# Replacing side chains on an antibody designed against a sulfur carrier protein

The target is the sulfur carrier subunit of molybdopterin synthase from Alphaproteobacteria, and the binder is an antibody Fv. All structures and binding outcomes here are computed predictions, with nothing measured.

Target sequence: MKLVYFASVREAIGLSSEEFDVPQDACTVGDLVVRISARSEDHARALHDLPRLRFALDQNMATADTPLLGAQELAIFPPVTGG

Starting design: VH: EVQLVESGGGLVQPGGSLRLSCAASGFTFRFSYMNWVRQAPGKGLEWVGEIKQKLNSVTTHYAESVKGRFTISRDDSKNSLYLQMNSLKTEDTAVYYCARIDDTYENFFDSGWGFDPWGQGTTVTVSS VL: DIVMTQTPLSLSVTPGQPASISCKSSQSLLPEYGGTDLNWVLQKPGQSPQRLIYEVSKRDSGVPDRFSGSGSGTDFTLKISRVEAEDVGVYYCMQLVSLTTFGQGTKLEIK

Backbone model:
């Protein structure tokens, strides 16, 4: 799965995107984010406050509860301020 | 349906102990931040404390009025939040509510950070 | 702790008339990122509290258009353009920028 990072998440991790092998036991976006957060201290710091994060799964709005179901891309970013 | 149901309230003497429970359903409890709020008879809302299940850590914070006497805990396998109340005082008499931090949103511009839902409350009376 | 001060503490309003409630914080609620986590909560008689407004001005699902929130920094306002009988109850502002605190509440009654 391709992971795409924006704004303060991108800055904290230091990558705009990366490939991640989805574990068989990760069923939801939240399950996957727990596993991504273990990748490094930068990932842990960027992702530790899960309710403050926003997600898009294959360009559709998602939550931590959203099933992964063979999705190809997960975007992770902080709340967007309306402009 | 997202629901929170408190239980365990009752009558207790000053200096006693009581444990409140909050049963959660309709959302992924293990990812949620939870709070306790109380309301003394005829008074306003008073925040009691919070428990935040962060990835790889758990943090708790308490109002100064209850720090050292109250302990918030959770059991994710039972979708349950707890409030252990020790060394109870008459001023702890209140209706106790549990509340979830809402992280649900309908678009990327929503940042719905607040208590939603609240439980129905459970009454604690501390008197001799 | 951030102190939240509401005025007035009590309102008696003729049906169809507007109402306005002020909430002031002891320090700025401007966040480092995102929006200001200032909520308005309504507790109707005999009921649990329920969220009304989040992020200063955003209405929760099912909240009528006659409710509007505004403000920034330390000064916030809830307005009801035309009060109805179902609006009776106690209104609280609350902040979640730091450890959660509530205003004292404003009791709204119908004249």
């Amino acid at each position: 799965m391709k992971l795409v990072y924006f704004a303060s998440v991108r800055e904290a991790i230091g990558l705009s995107s990366e490939e991640f092998d989805v574990p068989q036991d990760a069923c939801t976006v939240g399950d996957l984010v727990v596993r991504i957060s273990a990748r490094s201290e930068d990932h842990a710091r960027a992702l530790h406050d899960l309710p403050r994060l926003r997600f898009a799964l294959d360009q559709n709005m998602a939550t931590a509860d959203t099933p992964l179901l063979g999705a190809q891309e997960l975007a992770i970013f902080p709340p967007v301020t309306g402009g | 349906e997202v629901q929170l149901v408190e239980s365990g309230g009752g009558l207790v003497q000053p200096g006693g102990s009581l444990r409140l429970s909050c049963a959660a359903s309709g959302f992924t409890f293990r990812f949620s931040y939870m709070n306790w709020v109380r309301q003394a008879p005829g008074k306003g809302l008073e925040w009691v404390g919070e428990i935040k299940q962060k990835l790889n850590s758990v943090t708790t914070h308490y109002a100064e009025s209850v720090k050292g006497r109250f302990t918030i805990s959770r059991d994710d396998s039972k979708n349950s939040l707890y409030l252990q109340m020790n060394s109870l005082k008459t001023e702890d008499t209140a209706v106790y509510y549990c509340a979830r931090i809402d992280d649900t949103y309908e678009n990327f511009f929503d940042s719905g950070w607040g208590f939603d839902p609240w439980g129905q409350g459970t009454t604690v009376t501390v008197s001799s | 702790d951030i102190v939240m001060t509401q005025t007035p503490l009590s309102l008696s309003v003729t049906p169809g008339q507007p109402a306005s409630i002020s909430c002031k914080s002891s320090q700025s609620l401007l966040p480092e990122y995102g929006g200001t986590d200032l909520n308005w909560v309504l507790q109707k008689p005999g009921q649990s509290p329920q969220r009304l407004i989040y992020e200063v001005s955003k209405r929760d699902s099912g909240v009528p258009d006659r409710f509007s929130g505004s403000g920034s920094g330390t000064d916030f306002t809830l307005k009801i353009s035309r009060v109805e009988a179902e609006d009776v109850g106690v209104y609280y502002c609350m902040q979640l920028v730091s450890l959660t605190t509530f205003g004292q509440g404003t009791k709204l009654e119908i004249k």

Numbering runs sequentially along each chain. Binder residues are marked VH or VL, and unmarked residues belong to the target.

The starting design sits mainly on its heavy chain. In CDR-H1, VH F31 rests against G30, L50 and A64, while in CDR-H2, VH L55 meets V33, V34 and H48. CDR-H3 spreads from P51 and R54 to M61 and V80. The light chain adds a salt bridge from VL D37 to R52.

1. VH F31L puts leucine in place of the ring that lies against G30, L50 and A64. With this replacement, predicted binding goes down. The model finds no reliable pose, so we can only infer that leucine covers this patch less well than a flat ring.

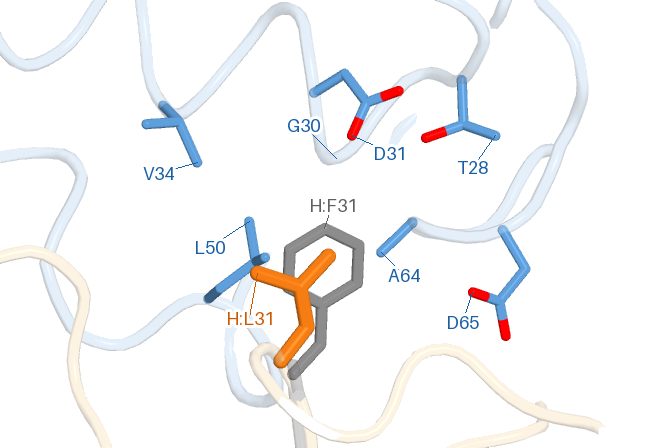
VH F31L near G30, L50 and A64, with the old side chain gray, the new one orange and target residues blue. The close-ups each come from a single predicted structure, whose polar contacts are dashed; the text goes by what most predictions agree on, which may be fewer bonds.

2. VL Y33W enlarges a CDR-L1 ring that only grazes R52 and P79. This design is predicted to match the running best, so tyrosine stays. Tryptophan merely brushes S8, apparently trading one marginal contact for another.

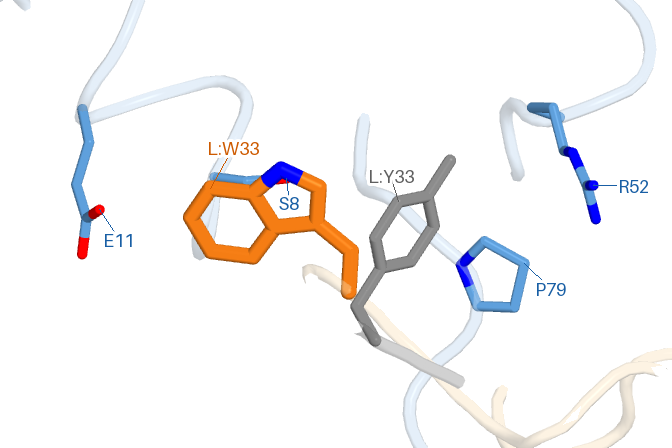
VL Y33W with target residues S8, E11, R52 and P79.

3. VH W113E swaps the tryptophan lying against P51 and R52 for glutamate. The modelled binder holds the target less firmly, and its placement is uncertain. An acid might seem a good partner for R52, but it probably cannot replace the broad surface that tryptophan offers proline and arginine.

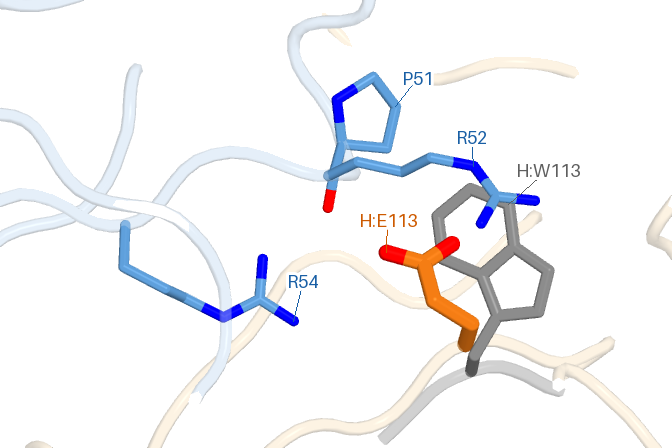
VH W113E with target residues P51, R52 and R54.

4. VH R30Y replaces the arginine that forms a salt bridge with D31. Binding is predicted to fall, leaving the start as the running best. No dependable pose emerges. The bulky ring may fit poorly here, so the lost charge need not be the cause.

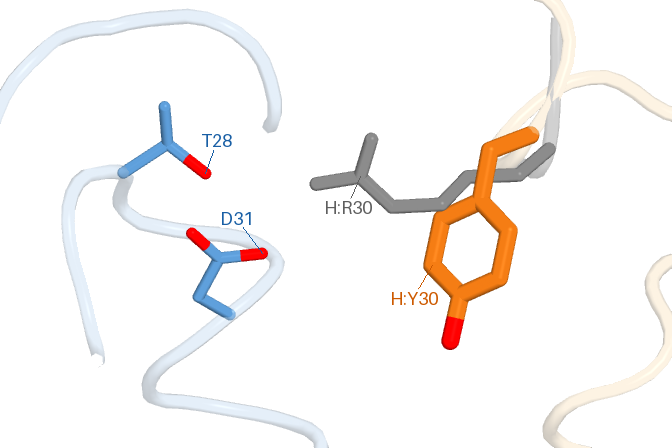
VH R30Y with target residues T28 and D31.

5. VH V58Y changes a CDR-H2 valine that has no lasting contact with the target. The design far outperforms the running best in predicted binding and takes its place. Tyrosine makes no stable contact either. Elsewhere, VH N56 gains a hydrogen bond to the H48 backbone, VH F31 reaches D31, and VH K54 leaves H48. The effect is probably indirect, perhaps through the shape of the loop.

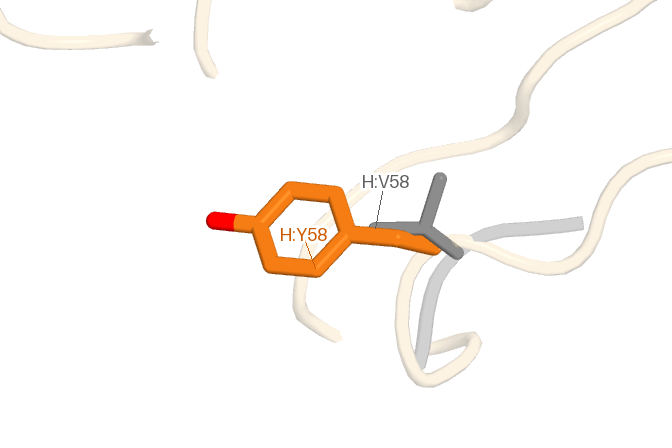
VH V58Y, with no target residue close enough to draw.

6. VL P31N replaces a CDR-L1 proline that makes no consistent target contact. The modelled binder holds the target far more firmly, and the replacement is carried forward with VH V58Y. Asparagine only skims R52, but nearby VL Y33 now settles against that arginine, while VH L55 loses a contact with L50. Removing proline's backbone constraint may let the loop position its tyrosine better.

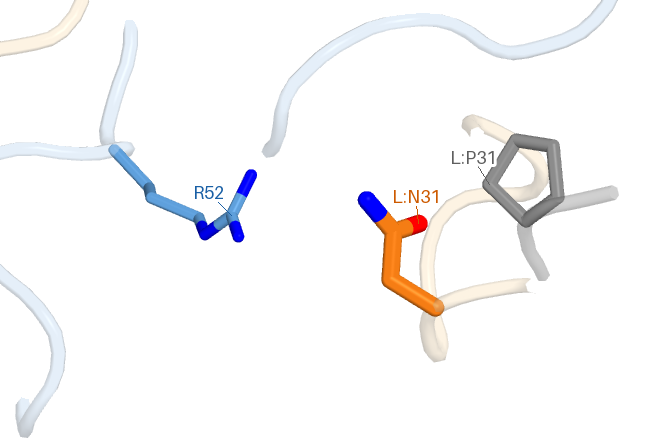
VL P31N with target residue R52.

7. VH Y105D puts aspartate where a CDR-H3 ring leans on R54 and M61. Predicted binding stays flat, and tyrosine is retained. Aspartate finds no lasting partner, but the VH F108 backbone gains a hydrogen bond to R54, which may offset the lost packing.

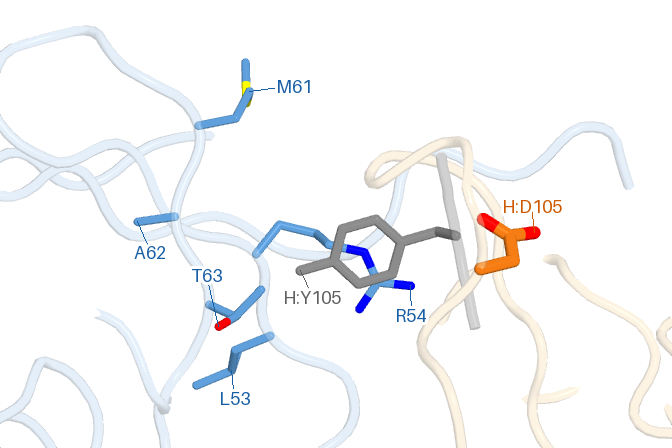
VH Y105D with target residues R54, M61 and A62.

8. VH D103S removes a CDR-H3 charge that, in the running best, pairs with R54. The design is predicted to bind about equally well and is not adopted. Serine sits against P51, and VH Y105 loses touch with M61. The salt bridge seems to add little net benefit, as is common when water competes for the charges.

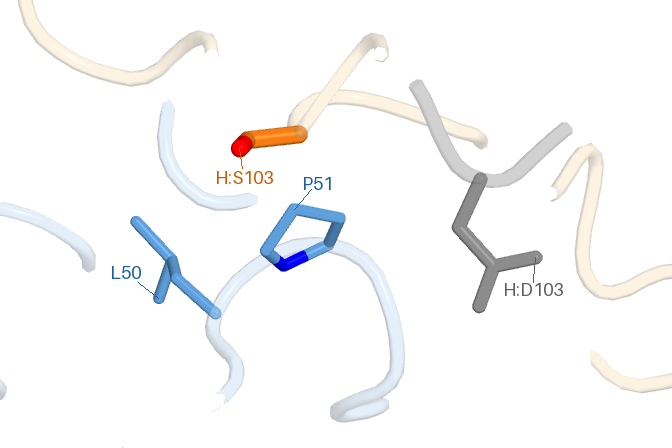
VH D103S near L50 and P51, with the old binder laid onto the new pose.

9. VH F31M offers a flexible side chain to the patch of G30, L50 and A64 that phenylalanine covers. The computed grip weakens. Methionine touches G30, D31 and A64 but misses L50, which VH L55 picks up. VH D103 also trades its R54 salt bridge for contact with P51. Taken with leucine, this suggests that the site prefers an aromatic ring and that hydrophobicity alone is insufficient.

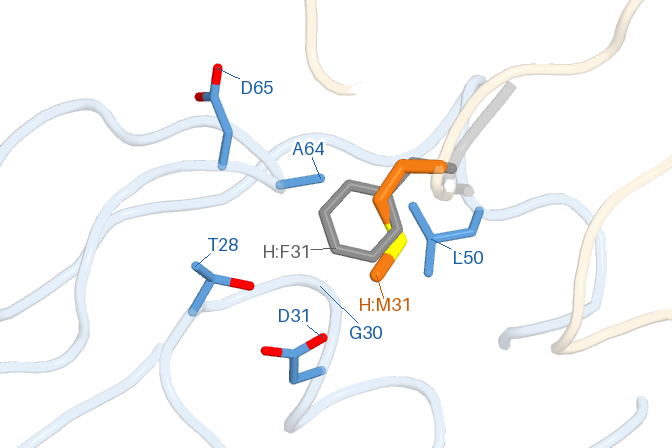
VH F31M with target residues G30, D31, L50 and A64.

10. VH D103Q exchanges the acidic partner of R54 for a longer, neutral amide. Binding is expected to stay level, so aspartate remains. Glutamine rests on P51, VH Y105 reaches T63, and VL E32 forms a hydrogen bond with H48. As with serine, other contacts may make up for the missing charge.

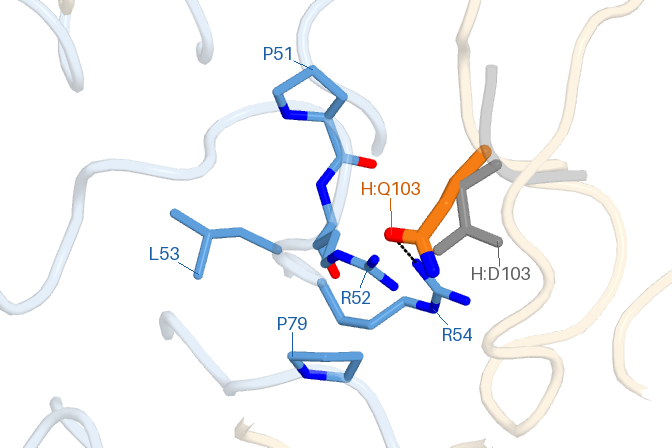
VH D103Q with target residues P51, R52 and R54.

11. VH R30S shortens the arginine paired with D31 to serine. The design ties the running best in predicted binding and is set aside. Serine has no regular target contact, while VH L55 regains L50. The salt bridge looks dispensable, which points toward bulk as the trouble with tyrosine, although that replacement was made in the starting design.

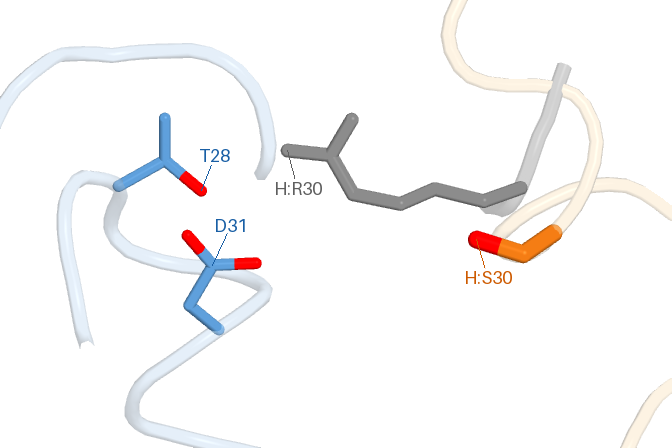
VH R30S with target residues T28 and D31.

12. VH Q53L puts leucine in place of a CDR-H2 glutamine that just brushes L50. The binder is predicted to hold the target more firmly and becomes the running best. Leucine presses against P51, and VH L55 adds contact with L50. A nonpolar side chain probably suits this leucine and proline surface better than an amide that needs hydrogen bonds.

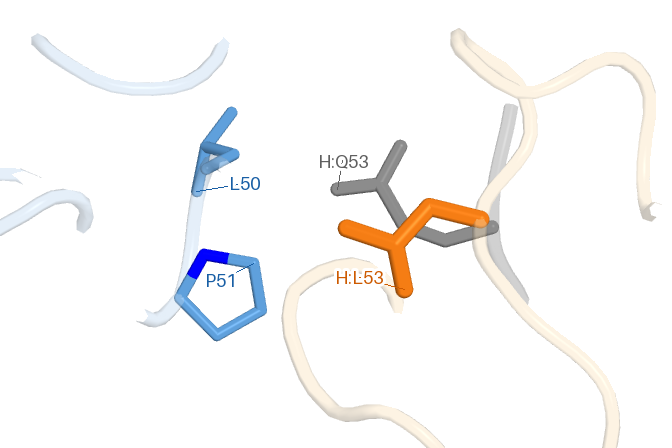
VH Q53L with target residues L50 and P51.

13. VH F108I replaces the CDR-H3 ring that covers M61 and F77. Computed binding holds steady, and phenylalanine stays. Isoleucine keeps both contacts and adds V80, suggesting that this hydrophobic patch accepts a branched side chain as readily as a ring.

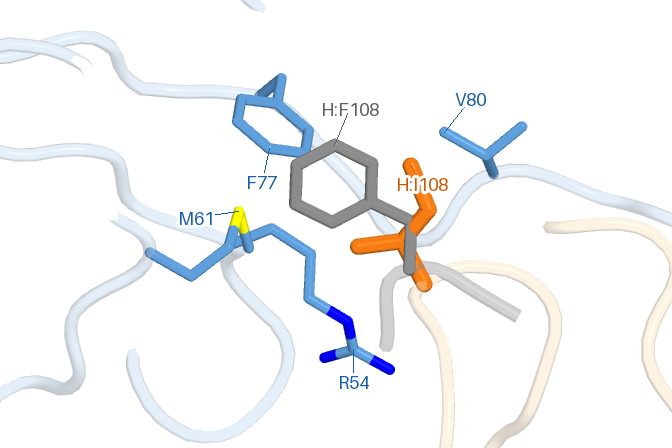
VH F108I with target residues M61, F77 and V80.

14. VH F109H places a more polar ring where phenylalanine touches V80. The design is predicted to equal the running best and is not kept. Histidine makes no persistent contact, so this position's packing against V80 probably contributes little.

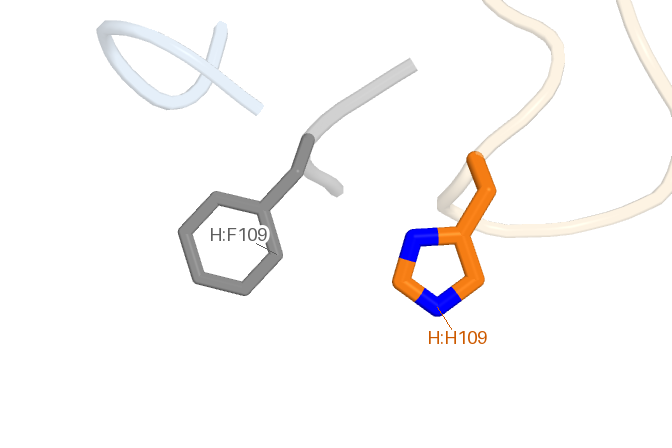
VH F109H, with the old binder laid onto the new pose and no target residue close enough to draw.

15. VH F31W enlarges the ring over G30, L50 and A64. The modelled binder holds on about as firmly, so phenylalanine remains. Tryptophan keeps those contacts and extends to D31 and V34, while VH L55 loses V34 and VH T28 packs against D65. This fits a preference for an aromatic face, with the extra area perhaps just taking over a neighbour's role.

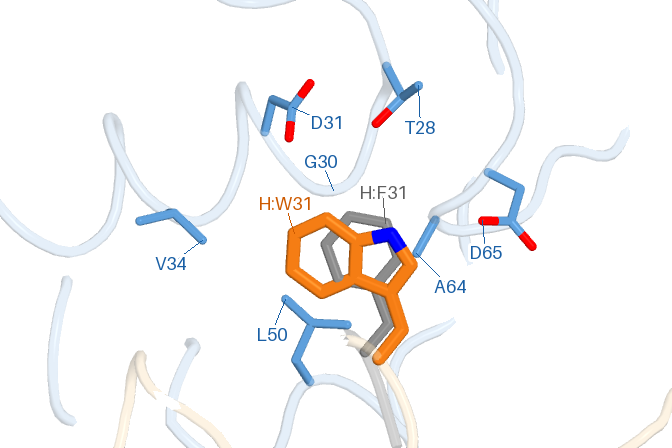
VH F31W with target residues G30, D31, V34, L50 and A64.

16. VH R30H substitutes histidine for the arginine bridging to D31. Predicted binding is essentially unchanged, and arginine stays. Histidine only grazes D31, and VH F108 gains contact with R54. Again the salt bridge appears optional, and this smaller ring seems tolerated.

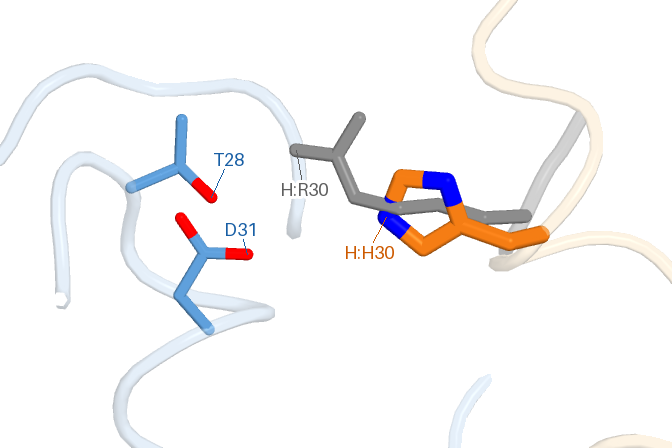
VH R30H with target residues T28 and D31.

The best overall is design 12, which carries VH Q53L/V58Y and VL P31N. It is predicted to bind far better than the start, with a confidently modelled interface.

Final design: VH: EVQLVESGGGLVQPGGSLRLSCAASGFTFRFSYMNWVRQAPGKGLEWVGEIKLKLNSYTTHYAESVKGRFTISRDDSKNSLYLQMNSLKTEDTAVYYCARIDDTYENFFDSGWGFDPWGQGTTVTVSS VL: DIVMTQTPLSLSVTPGQPASISCKSSQSLLNEYGGTDLNWVLQKPGQSPQRLIYEVSKRDSGVPDRFSGSGSGTDFTLKISRVEAEDVGVYYCMQLVSLTTFGQGTKLEIK

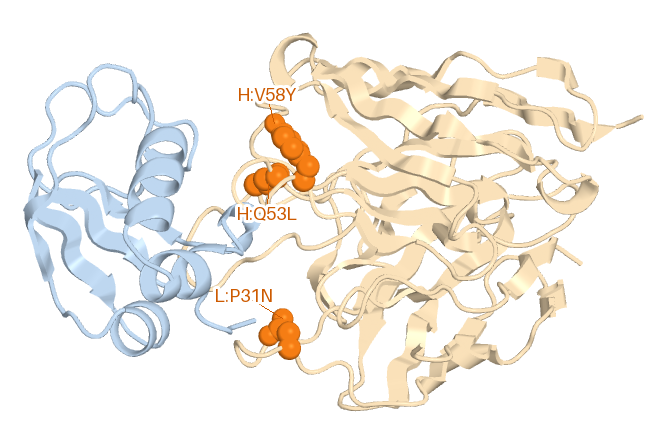
The final complex, with the target pale blue, the binder pale orange and side chains that differ from the start as orange spheres.

For this target, the predictions favor broad packing around L50, P51 and R52. That means an aromatic ring at VH 31 over G30, L50 and A64, leucine at VH 53 against P51, and tryptophan at VH 113 across P51 and R52. In the final model, VL Y33 and VL D37 also engage R52, and VH L55 and VH N56 hold H48. The largest predicted gains come from tyrosine at VH 58 and asparagine at VL 31, which hardly meet the target and probably help by positioning their neighbours.

There is more freedom at VH 103, 105 and 109, and VH 108 accepts either hydrophobic side chain tried. The salt bridges to D31 and R54 can each be given up without a clear predicted cost. The replacements to avoid, on these predictions, are leucine or methionine at VH 31, glutamate at VH 113 and tyrosine at VH 30.